# A nanobody against adenosylcobinamide kinase

The target is the bifunctional adenosylcobinamide kinase/adenosylcobinamide-phosphate guanylyltransferase from Eubacteriales.

Target sequence: MILIIGGAYQGKLAFAKEKFNVNDKNIFFCNDESINIDFDKKIIANIDKFILAMLKNNIEPIIYIKDNIDKFKNKIITCEDISCGIVPIDYEMRMLRESIGHCLSILSKNSDKVVRLFCGIPMELK

Starting nanobody, numbered sequentially along the chain: QVQLVESGGGSVQAGGSLRLSCAASGNVSSLYIVGWFRQGPGKEREGVASIAPSSGTIYYTDSVKGRFTISQDNAKNTIYLQMNSLKPEDTAMYFCAGLEKPGGGQDVLGLKLYWGRGTQVTVSS

Modelled complex:
Amino acid sequence: MILIIGGAYQGKLAFAKEKFNVNDKNIFFCNDESINIDFDKKIIANIDKFILAMLKNNIEPIIYIKDNIDKFKNKIITCEDISCGIVPIDYEMRMLRESIGHCLSILSKNSDKVVRLFCGIPMELK
Amino acid sequence: QVQLVESGGGSVQAGGSLRLSCAASGNVSSLYIVGWFRQGPGKEREGVASIAPSSGTIYYTDSVKGRFTISQDNAKNTIYLQMNSLKPEDTAMYFCAGLEKPGGGQDVLGLKLYWGRGTQVTVSS
Repeated sequence: MILIIGGAYQGKLAFAKEKFNVNDKNIFFCNDESINIDFDKKIIANIDKFILAMLKNNIEPIIYIKDNIDKFKNKIITCEDISCGIVPIDYEMRMLRESIGHCLSILSKNSDKVVRLFCGIPMELK
Repeated sequence: QVQLVESGGGSVQAGGSLRLSCAASGNVSSLYIVGWFRQGPGKEREGVASIAPSSGTIYYTDSVKGRFTISQDNAKNTIYLQMNSLKPEDTAMYFCAGLEKPGGGQDVLGLKLYWGRGTQVTVSS
């Protein structure tokens, strides 16, 4: 498993596609309206939106990821780092940030490579 | 702690040039990447250009390639953004930001991000 983290507009998906030679047909885009992931795809993009979708549906994202960690094996996962943006003030945004952090900790522990992108420059963390 | 201070903003006509400076102070050796971000009226903040000081690796967003040049003066702990052939769409608040190096610590997700206060660039047609 490979984890790629960075803020919006920092080239996470372009980096993943070019570095690992993945075509557009092999990309699943998470959104905040659906709790489904197509695990036949190589890239699972925007896992932060999937986490938000689970929270909206009263499902514990941390428990889901732990119970299904084998389905993420050999995948490339992208996540927005919302801590790089405006500091959240309200309770809901704080809950989302905490849930993303916990899920990223689990995904990072199960990853062979963790890359953080900052303004187009990759930093390999692991 | 690291402190970042931008300067060099101002008003210029289209086609003109400005040079922004980002002076870093404090524990500057802790920074891995330094970059310029901008936020136009009613827009989201976006990355413009960045440099990794130790390796010299440089990035530019597509809309500024060939017009903007990022450089460093390690003796002064300063990063510059030379902006040439300015367009009205370059009008924004420009921010310097720095991402700290990964430490020997266990929390790869807790890397500290530092922001300057910003400097205004206004390009009139």

Every structure and outcome here was computed, and none was confirmed by experiment.

## CDR3 and the target's helix and strands

The binder was first changed by L109Y, with no net effect on predicted binding. This CDR3 leucine had packed against the target's helical L104, whereas tyrosine lay against G101 and S105 of the same helix. One set of contacts apparently paid for the other, and the starting design remained the running best.

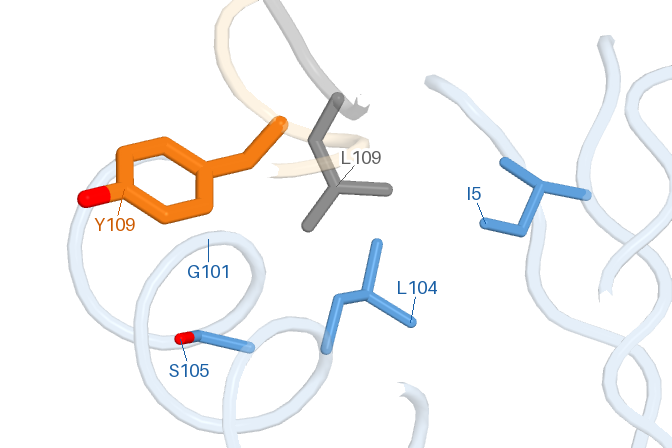
L109Y near target G101, L104 and S105, with the old side chain gray, the new one orange and target residues blue. Throughout, dashed lines are the polar contacts of just the one model drawn; the text goes by what most predictions agree on, which may be fewer bonds.

The modelled affinity conferred by V108T about equalled that of the running best. Threonine has nearly the shape of valine and kept its contact with target L125. The added hydroxyl brought no evident benefit, and valine stayed.

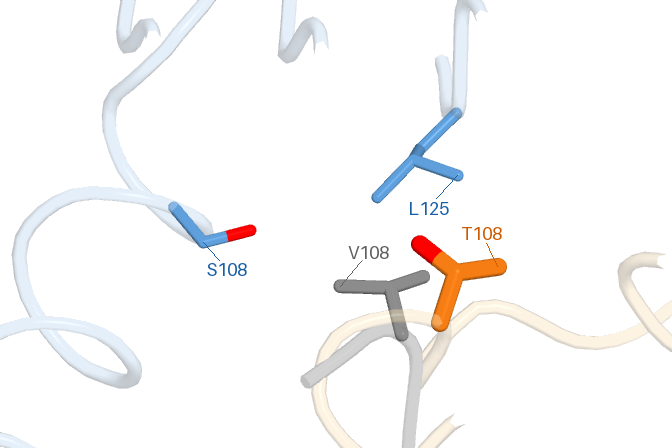
V108T beside target S108 and L125.

Together, L111E and L113W were predicted to make the nanobody bind worse. Its L111 had rested on target M123, and its L113 on target C84 and F118, but the mutant could not be placed reliably. A charge in a greasy contact or an oversized ring could each be responsible. Both swaps were dropped.

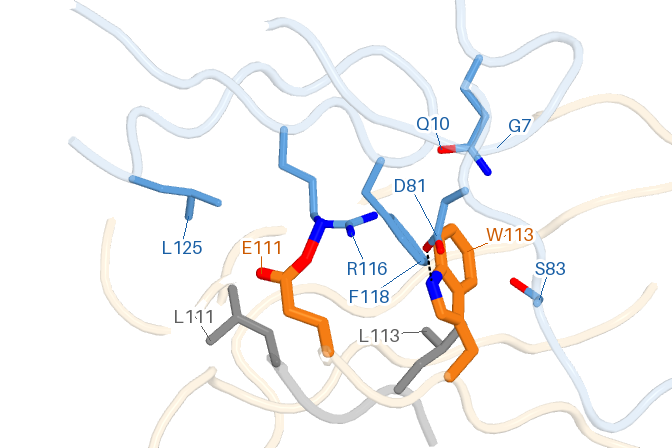
L111E and L113W among target residues including S83, R116 and F118.

The next mutant carried L111Y alone, and predicted binding improved. In place of leucine's contact with target M123, tyrosine packed against target C84 and R116 and hydrogen-bonded to S83. Binder A52 also met target I121. A ring with a polar tip plausibly suits this partly polar patch, and the mutant became the running best.

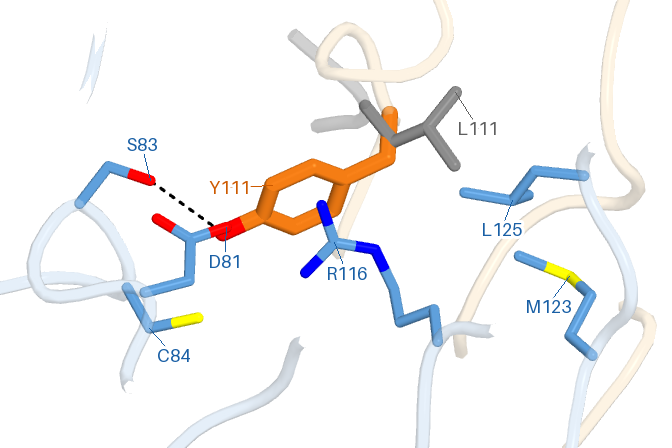
L111Y with target S83, C84, R116 and M123.

With T57P and Y111H, computed affinity was level with the running best. In CDR2, proline only grazed target I121, where threonine had packed. Histidine gave up target S83 and C84 but hydrogen-bonded to R116 and packed against it, M123 and L125. Another polar ring thus seemed acceptable at 111, although the two effects could not be separated. Neither swap was kept.

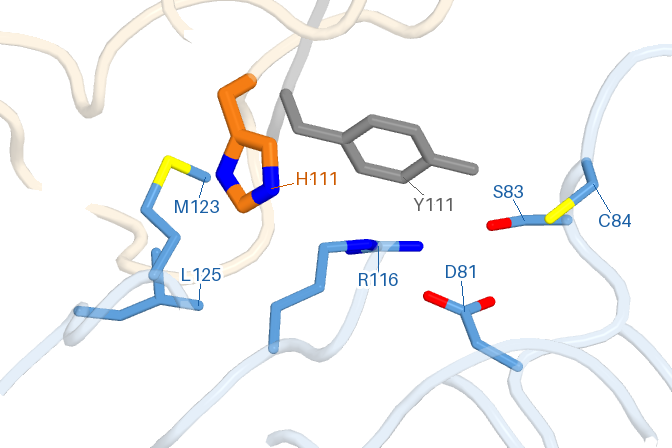
Y111H with target S83, C84, R116, M123 and L125.

L109A made the nanobody bind worse in the model. Leucine had by now been resting on target L104 and S105, and alanine made no lasting contact. Binder A52 and P102 also lost contacts, while I33 and E44 gained some. Since tyrosine had been tolerated, position 109 probably needs enough bulk to reach the helix. Leucine was retained.

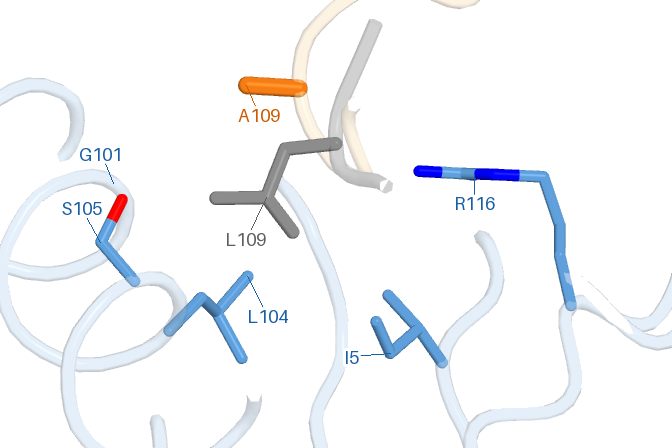
L109A facing target L104 and S105.

## The target's C-terminal strands

The binder was then changed by Y59A and V108L, and a large predicted impairment followed. Its Y59 had covered the target's C119–G120 loop, while its V108 only brushed target S108, L125 and K126. The mutant had no dependable pose and was discarded. Removing the ring is a plausible cause, but a poorly fitting leucine cannot be excluded.

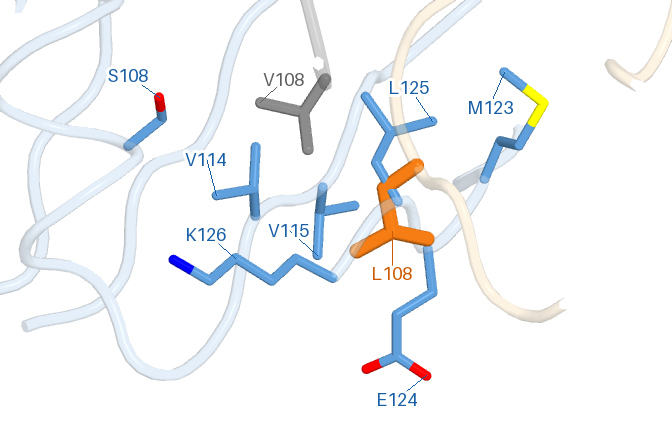
V108L laid onto the earlier design's pose, near target S108, V114, L125 and K126.

The expected affinity conferred by L99I and V108I exceeded that of the running best. Binder I99 kept leucine's contacts with target F118 and M123 but lost R116. Binder I108, one carbon larger than valine, packed against target V114 and K126 in place of the earlier glancing contacts. The backbone of binder L109 also gained a hydrogen bond to target R116, and binder I33 reached target M123. CDR3 may have settled more snugly against the strands, though neither swap can be credited alone. Both were carried forward.

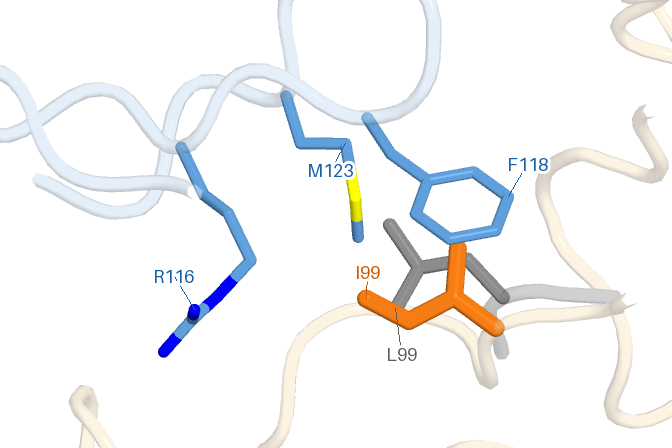
L99I with target R116, F118 and M123.

## CDR loops at the rim of the interface

G104L, in CDR3, was predicted to make the nanobody bind better. Neither glycine nor leucine held a steady contact with the target. Elsewhere, binder S50 and Y59 gained packing on target I121, and binder K101 replaced P102 against target M123. Replacing a flexible glycine may have restrained the loop, but the contacts do not establish this. The mutant became the running best.

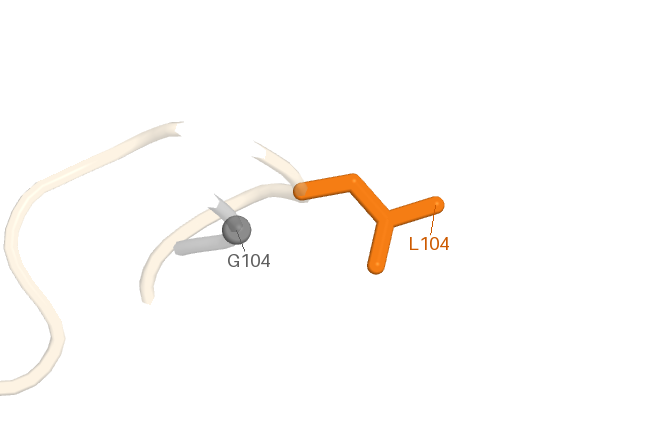
G104L, with no target residue close enough to draw.

Changing the binder by Q106R had no net effect on computed binding. Both side chains stayed clear of the target, so the new charge had no steady partner there. The backbone of binder G110 gained a hydrogen bond to target R116, while binder Y59 lost target I121 and binder K101 lost its hydrogen bond to the backbone of target E124. Glutamine stayed.

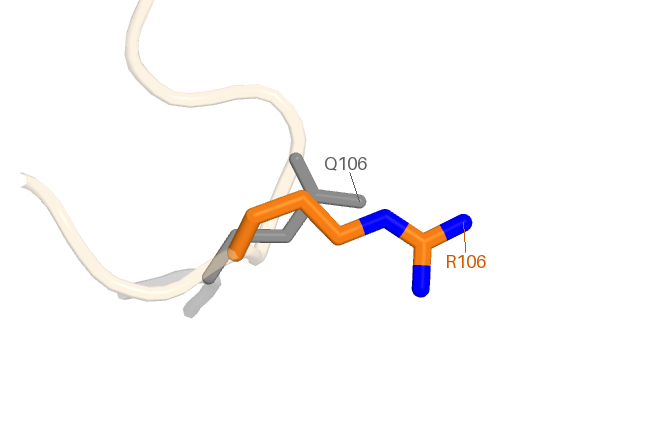
Q106R, with no target residue within drawing range.

The predicted affinity with P53L roughly matched that of the running best. This CDR2 position made no stable target contact with either residue. Binder E44 picked up target Y9, and the bond from binder K101 to target E124 again disappeared at no net cost. The swap was not adopted.

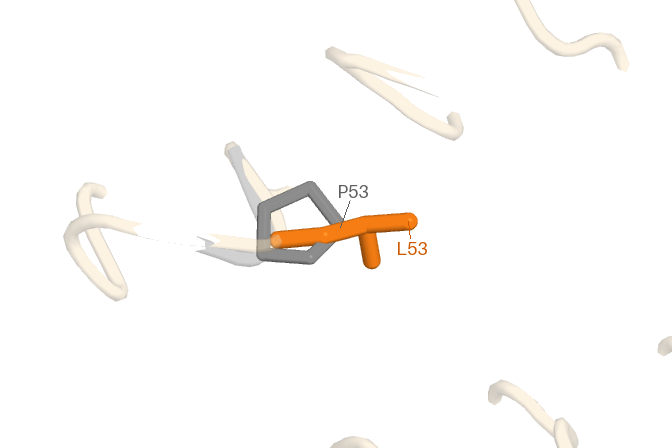
P53L, with no target residue nearby to show.

## CDR1 and CDR3

G35N and L109T together made the nanobody bind far worse in the prediction. Binder G35, in CDR1, had no steady target contact, whereas binder L109 packed on target L104 and S108 and hydrogen-bonded through its backbone to R116. No trustworthy pose emerged, and the pair was rejected. A short threonine might miss the helix, as alanine had, or asparagine might crowd the nanobody's own structure.

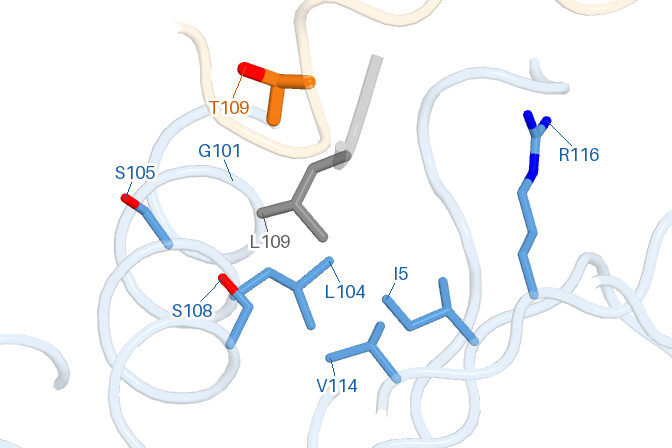
L109T near target L104, S108 and R116.

The binder was changed by E100G, and predicted binding fell sharply. This CDR3 glutamate had made only slight contact with target M123, and glycine made none that lasted. Neighboring K101 lost both its packing on target M123 and its bond to E124, and binder S50 lost target I121. That bond had been dispensable before, so a broader loosening of CDR3 seems the likelier explanation. Glutamate was kept.

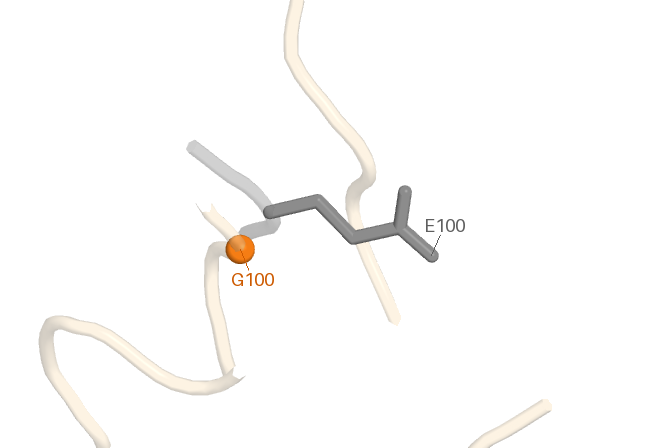
E100G, with no target residue close enough to appear.

## CDR2 and the target's C119–G120 loop

The modelled affinity conferred by Y59W was about that of the running best. Tryptophan covered target C119, G120 and I121, just as tyrosine had. Either flat ring seemed able to lie on this loop, where glycine leaves the backbone exposed. Tyrosine stayed.

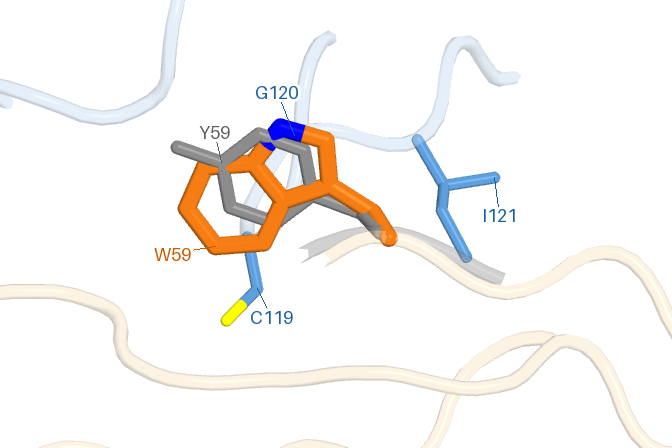
Y59W against target C119, G120 and I121.

Y59M combined with L113S was predicted to make the nanobody bind much worse. The swaps removed the ring from that target loop and put a small polar residue where leucine had packed on target F118. The mutant could not be positioned with confidence, so either loss may have mattered. Neither swap was retained.

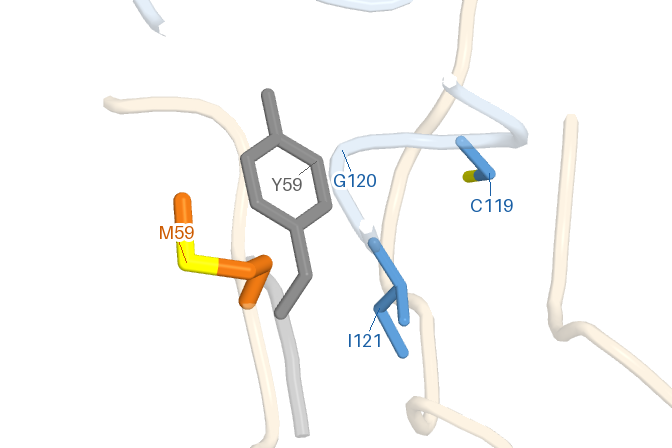
Y59M laid onto the earlier design's pose, beside target C119, G120 and I121.

## The interface as a whole

The best design carried L99I, G104L, V108I and L111Y. It was predicted to bind far better than the start, with a moderately confident interface.

Final sequence: QVQLVESGGGSVQAGGSLRLSCAASGNVSSLYIVGWFRQGPGKEREGVASIAPSSGTIYYTDSVKGRFTISQDNAKNTIYLQMNSLKPEDTAMYFCAGIEKPGLGQDILGYKLYWGRGTQVTVSS

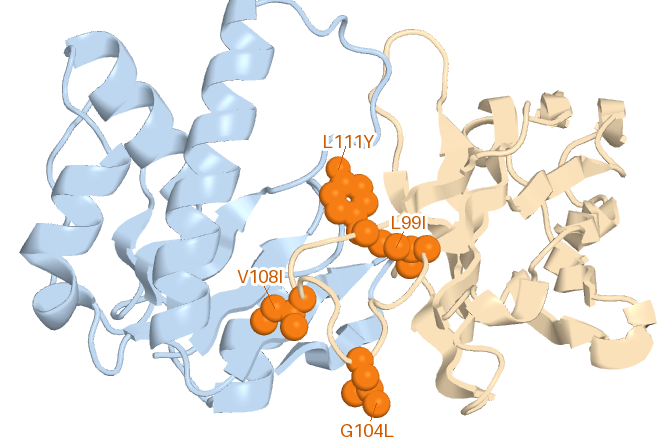
The final complex, with the target pale blue, the binder pale orange and the side chains that differ from the start as orange spheres.

The predictions favor hydrophobic cover for the target's stretch from F118 to M123. Binder I33, F37, I99 and L113 surrounded target F118, with I33 and I99 also joining Y32 and K101 on target M123. In CDR2, S50 hydrogen-bonded to the backbone of target C119, and either tyrosine or tryptophan suited position 59.

In CDR3, they favor a bulky residue at 109 to reach the target's helix, and a polar ring at 111, where tyrosine ended up against target I82 and R116. Isoleucines at 99 and 108 were favored as a pair. Leucine at 104 and glutamate at 100 each beat glycine despite little or no direct contact.

The predictions argue against glycine at those two binder positions and against alanine at 109. More tentatively, because these swaps came only in pairs, they also discourage losing the ring at 59, replacing L113 with serine or tryptophan, and introducing glutamate at 111 or asparagine at 35.